Scientist: The target is a dinitrogenase iron-molybdenum cofactor biosynthesis domain-containing protein from a Bacteroidota bacterium, possibly just one domain of it: MRIAFALNIDGEFEKTHFGDADKYCIYNYANGELNLLFEEVNQFKSMDEESVHGKKEKADQIIKFLEDKTVTVLVSRQFGENVRYIASLFIPVKVKEEVPEKVKAILIKHMRWLQDEIENHSERYNMFVMDRGILKQAVKKPRV

The starting binder is this nanobody: EVQLVESGGGLVQAGGSLRLSCVASGIDISDDLLAWYRQPPGNERDWVATIEGDETYYADSVKGRFTVSRDNAKNTLYLQMNSLEPEDTATYYCWDADEQIWGQGTLVTVSS

Folding the sequences together gives this model.
Amino acid sequence: MRIAFALNIDGEFEKTHFGDADKYCIYNYANGELNLLFEEVNQFKSMDEESVHGKKEKADQIIKFLEDKTVTVLVSRQFGENVRYIASLFIPVKVKEEVPEKVKAILIKHMRWLQDEIENHSERYNMFVMDRGILKQAVKKPRV
Amino acid sequence: EVQLVESGGGLVQAGGSLRLSCVASGIDISDDLLAWYRQPPGNERDWVATIEGDETYYADSVKGRFTVSRDNAKNTLYLQMNSLEPEDTATYYCWDADEQIWGQGTLVTVSS
Repeated sequence: MRIAFALNIDGEFEKTHFGDADKYCIYNYANGELNLLFEEVNQFKSMDEESVHGKKEKADQIIKFLEDKTVTVLVSRQFGENVRYIASLFIPVKVKEEVPEKVKAILIKHMRWLQDEIENHSERYNMFVMDRGILKQAVKKPRV
Repeated sequence: EVQLVESGGGLVQAGGSLRLSCVASGIDISDDLLAWYRQPPGNERDWVATIEGDETYYADSVKGRFTVSRDNAKNTLYLQMNSLEPEDTATYYCWDADEQIWGQGTLVTVSS
């Protein structure tokens, strides 16, 4: 199972949505451990977002990169308007103020929930939200 | 028996170069994701470089100085380390992500 963390250059989670990250750190879960496979600079961060087409193209490029790396879980503070699209491809894990080392520990502790989600999903994955642990949440249409 | 064995570590002056080798036995590493890690004295193990197929990835601290490669005919992973700095002093480990095995490490010491 490969898990992507959307991080700033300082190694903290990006404060806005996953597409604004400076880099993606790709972890592999096996044998009760998360080990870093690699990190990749977000080469799409500076893409022009002045148009609706430019915004969609940026998200599609990032998602294609993550799919090509066989990522199944995407960890970010926010997913923005793309959350339903993200949830059709990846398990979205939303973090609040947790640092990456804390998030790794929580994910390892609750890995069975993520594995069950992979095995039992329909069209979209449920979201998992960090809150002193992890909470499963259905991904719904935006109210706005 | 499945093993990864690192070699090529040693003492080198700053600005120098070393080439590390990791020889696999008991497995074929040709299609595996392979990585180098390092553990500086008194610190945690840090990711250095990864090779998967023809794609290579590097930690920011080593980009432009280190090159990861492999020779599938020799079942061997390499790390070419150039422009070495004292901060590169560590025990270097190879890791096979597919088999989930670590080598035993080779010590690199960079003196100023």

How does it sit?

Colleague: Mostly against the target's strands. Numbering each chain sequentially, without an antibody scheme, binder Y37 hydrogen bonds to the backbone of target L36, and binder W47 and T50 to that of target L37. Binder L33, W47, Y57 and W95 cover a largely hydrophobic stretch from target N35 to E39, while binder E52 and E55 form salt bridges with target R2 and K69, respectively. All structures and outcomes here are computed, so they are plausible estimates rather than measurements.

Scientist: What does Y57L do in the binder's CDR2?

Colleague: It ranks far worse than the start. Tyrosine rests on target F38 and hydrogen bonds to target K69, whereas the mutant cannot be placed reliably. Leucine may offer too little without the ring and hydroxyl.

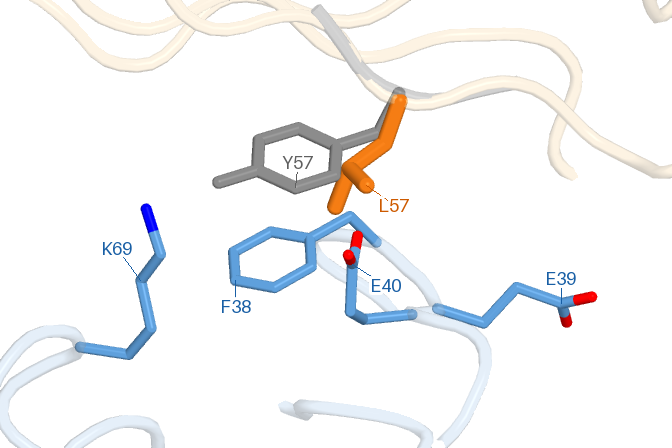
Y57L overlaid on the earlier pose, with the old side chain gray, the new one orange, and target F38, E39, E40 and K69 blue. Each close-up shows one of several predicted models, with close polar atoms joined by dashes; the description keeps to bonds found in a majority of the models.

Scientist: And Y57W?

Colleague: That is predicted to bind better and becomes the current lead. Tryptophan keeps the contact with target F38, lies against K69 instead of hydrogen bonding to it, and gains a hydrogen bond to target E40. Its broader ring probably covers this patch more fully.

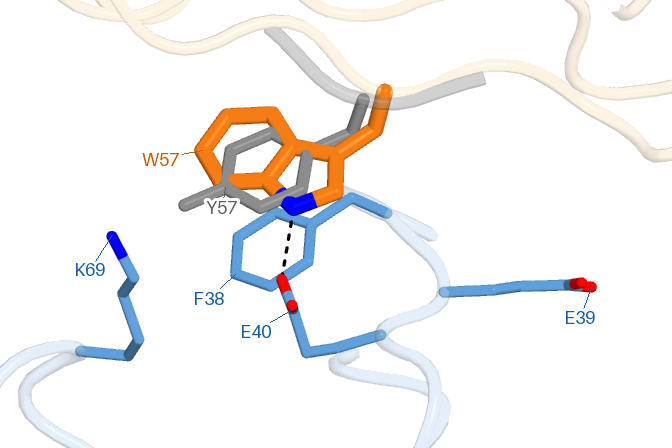
Y57W beside target F38, E40 and K69.

Scientist: What about L33Q, T50K, W57N and Q100R together?

Colleague: Predicted affinity is much lower. In the current lead, binder L33 and T50 both touch target L37 and F38, W57 covers F38, and Q100 meets target A30. No dependable pose remains. Polar and charged groups may suit that greasy surface poorly, but no single replacement can be blamed.

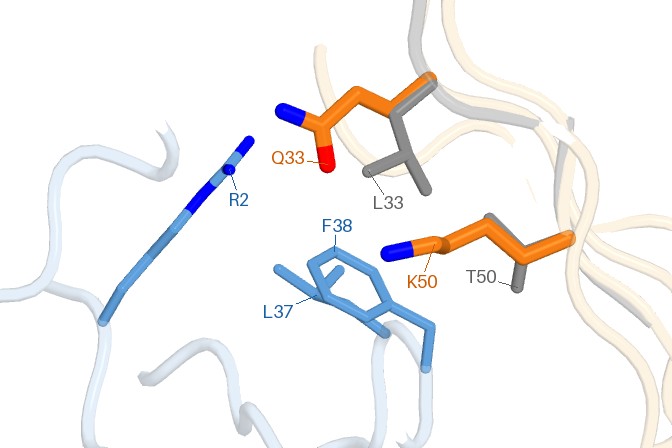
L33Q and T50K on the earlier pose, near target R2, L37 and F38.

Scientist: How does L33W fare, in CDR1?

Colleague: The modelled interaction gets weaker. Tryptophan retains leucine's contacts with target L37 and F38 and also reaches target R2, but binder E52 loses its salt bridge to that arginine. The two binder side chains may compete for it.

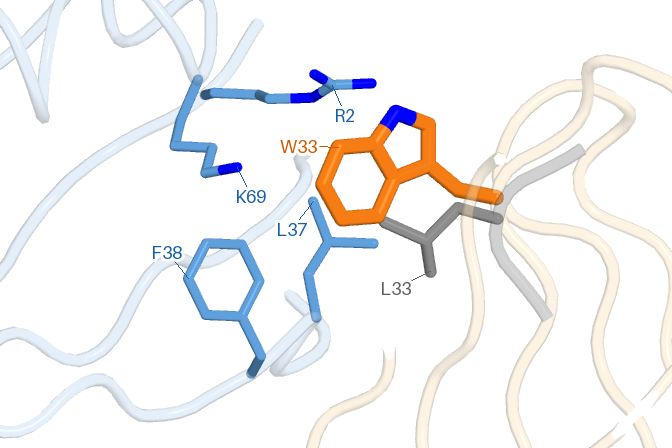
L33W among target R2, L37 and F38.

Scientist: Suppose the replacements are L33I, T50P, E55Y and Q100I?

Colleague: That mutant ranks far worse, and its placement is uncertain. It alters residues touching target L37, F38 and A30, and removes both the threonine that bonds to L37's backbone and the charge paired with target K69. Their effects cannot be separated here.

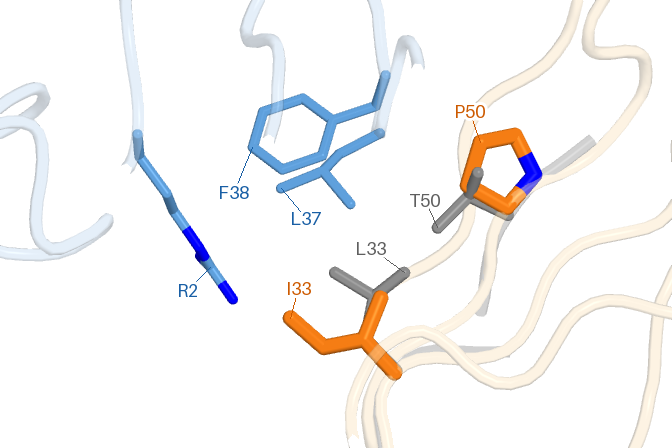
L33I and T50P on the earlier pose, with target R2, L37 and F38.

Scientist: What about T50D alone, in CDR2?

Colleague: It is predicted to diminish binding sharply. Threonine hydrogen bonds to the backbone of target L37 while nestling against L37 and F38. Aspartate yields no convincing arrangement, perhaps because burying a charge there is costly.

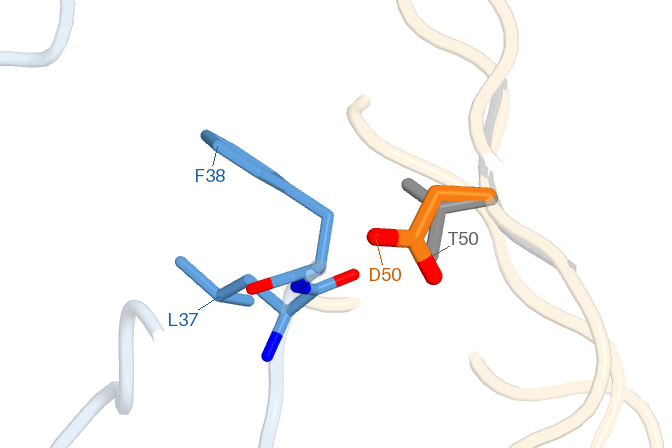
T50D superimposed on the earlier pose beside target L37 and F38.

Scientist: And T50P?

Colleague: It too ranks far worse, with no trustworthy pose. Proline has neither a hydroxyl nor a backbone NH to donate a hydrogen bond to target L37, and it may also distort the binder's strand.

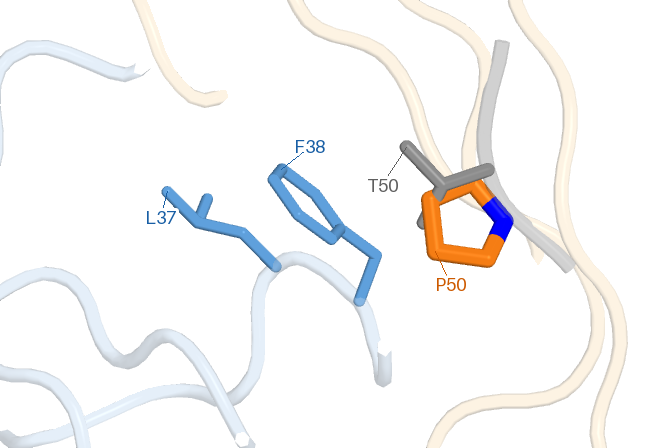
T50P on the earlier pose, next to target L37 and F38.

Scientist: What happens with W57S?

Colleague: Predicted affinity is far lower. Tryptophan engages target F38, E40 and K69, while the serine mutant has no clear docking position. Together with the leucine result, this suggests the site needs a large aromatic ring.

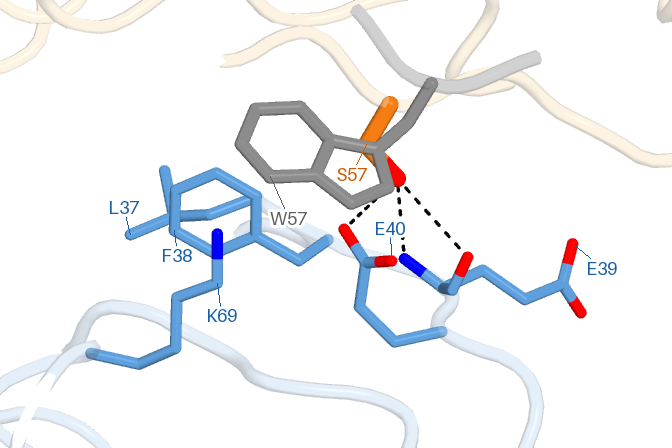
W57S with target F38, E40 and K69.

Scientist: Moving to CDR3, what does A97Y do?

Colleague: The modelled interaction gets much weaker. Alanine only grazes target N28 and L37, and with tyrosine the complex becomes uncertain. There may be too little room for a ring.

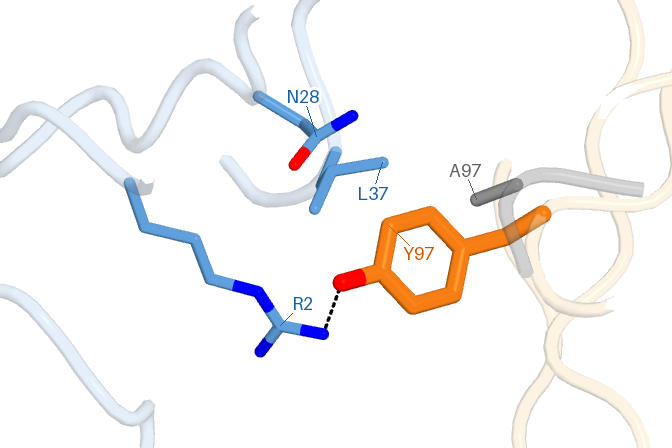
A97Y near target R2, N28 and L37.

Scientist: How about E55P, back in CDR2?

Colleague: It is predicted to bind worse. The salt bridge to target K69 disappears and proline makes no lasting target contact, so the lost charge pair is a likely cause.

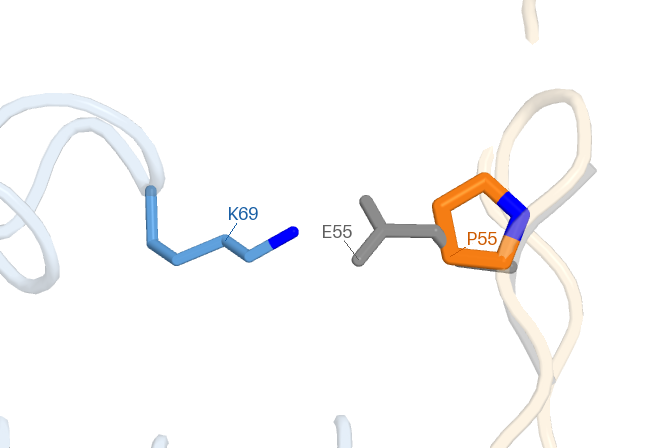
E55P and target K69.

Scientist: And Q100M, in CDR3?

Colleague: That ranks far worse. Glutamine leans on target A30, and the methionine mutant cannot be positioned with confidence. That modest contact does not explain so large a drop.

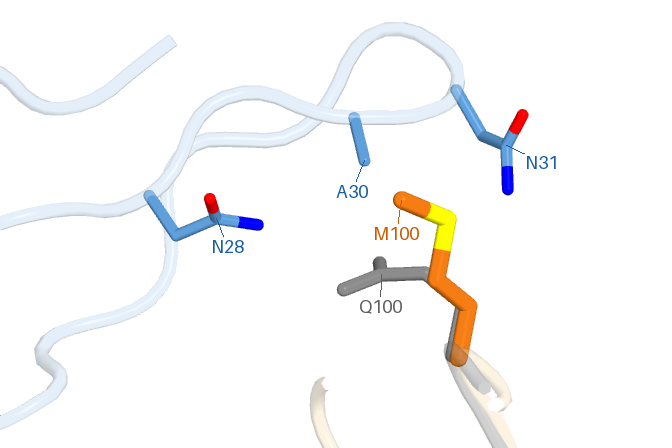
Q100M overlaid on the earlier pose by target N28, A30 and N31.

Scientist: What if T50A, E52R, W95N and A97V come together?

Colleague: They are predicted to diminish binding greatly, leaving no reliable pose. The binder loses the hydroxyl at 50 and the ring covering target N35 and L37, gains bulk at 97, and swaps the acid paired with target R2 for a positive charge. Any of these could contribute.

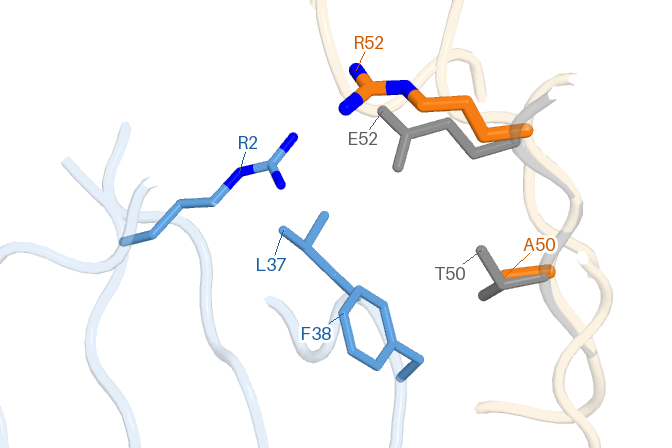
T50A and E52R on the earlier pose, alongside target R2, L37 and F38.

Scientist: What does E55Y do by itself?

Colleague: Predicted affinity is much lower. Like proline, tyrosine gives up the salt bridge with target K69 and finds no consistent contact in return. Both results point to a need for negative charge, though the contacts do not say why tyrosine costs more.

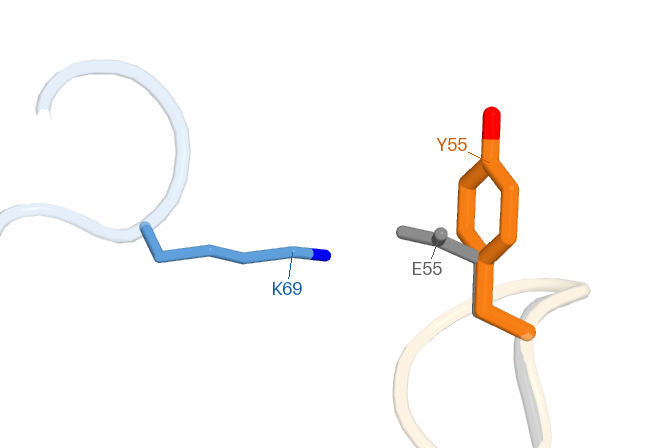
E55Y beside target K69.

Scientist: And Q100N?

Colleague: This replacement is predicted to boost binding, so the current lead now carries Y57W and Q100N. Asparagine touches target A30 just as glutamine does. The shorter amide may fit more neatly, but the contacts show no clear reason for the gain.

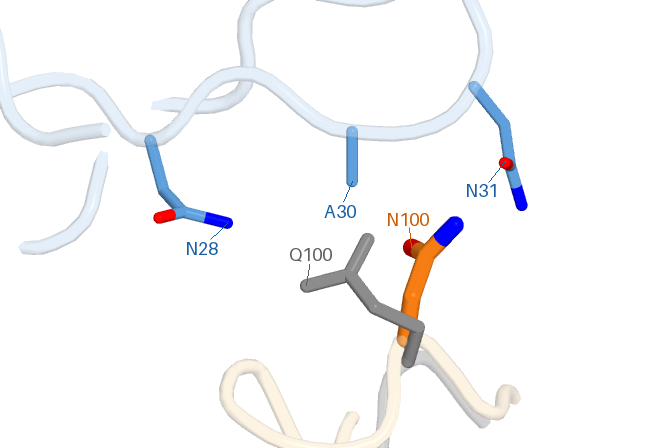
Q100N with target N28, A30 and N31.

Scientist: What about adding D31N, L33W, E52G and D98N?

Colleague: The mutant ranks better and becomes the current lead. Binder W33 adds target R2 to its position's contacts with L37 and F38, while G52 gives up the salt bridge to R2. Binder position 31 has no persistent contact before or after, and 98 loses a glancing one with R2. Elsewhere, the backbone of binder A97 gains a hydrogen bond to target N28, binder N100 gains one to the backbone of target A30, and binder T50 no longer touches target F38.

L33W alone ranks worse on the earlier lead, so context seems to matter. Glycine at 52 may leave room for the ring to lie against the arginine, but none of these replacements can take the credit individually.

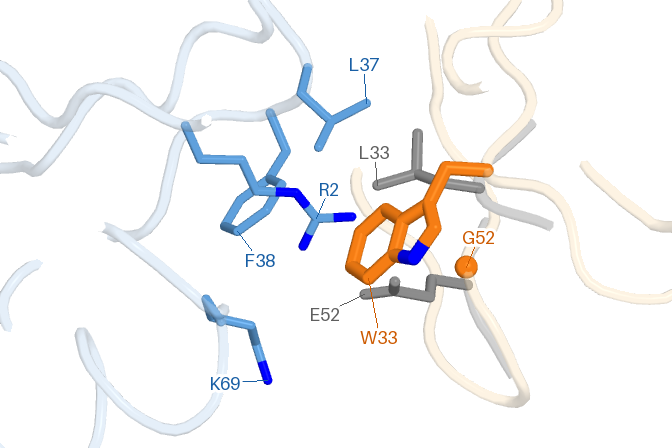
L33W and E52G around target R2, L37 and F38.

Scientist: Which design is best overall?

Colleague: That one, carrying D31N, L33W, E52G, Y57W, D98N and Q100N. It ranks far better than the start, and its interface is predicted with confidence. Its sequence is: EVQLVESGGGLVQAGGSLRLSCVASGIDISNDWLAWYRQPPGNERDWVATIGGDETWYADSVKGRFTVSRDNAKNTLYLQMNSLEPEDTATYYCWDANENIWGQGTLVTVSS

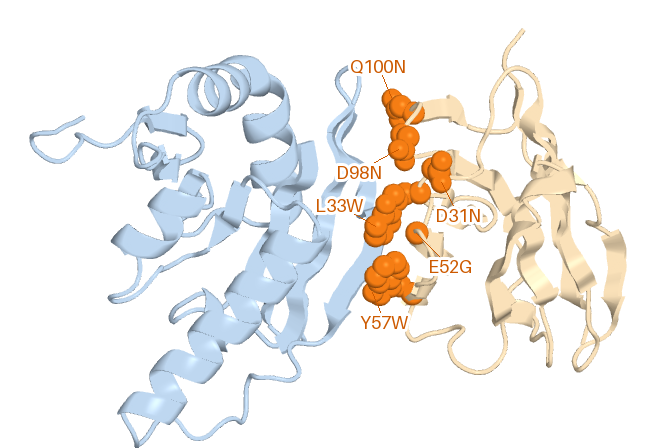
The whole final complex, with the target pale blue, the binder pale orange, and side chains that differ from the start as orange spheres.

Scientist: So what does this target want from a binder?

Colleague: The predictions favor aromatic cover around target L37 and F38, with hydrogen bonds to that strand's backbone. Binder W33, W47, W57 and W95 provide the cover, and Y37, W47 and T50 the bonds, although 37, 47 and 95 are never varied alone. The clearest preferences in the binder are tryptophan at 57, threonine at 50, glutamate at 55 opposite target K69, and asparagine at 100, which in the best design hydrogen bonds to target A30 and E33. Tryptophan at 33 is favored only in a combination that includes glycine at 52, where the salt bridge to target R2 appears dispensable.

The predictions argue against smaller, nonaromatic residues at binder 57, aspartate or proline at 50, losing the acid at 55, a bulky ring at 97 and methionine at 100.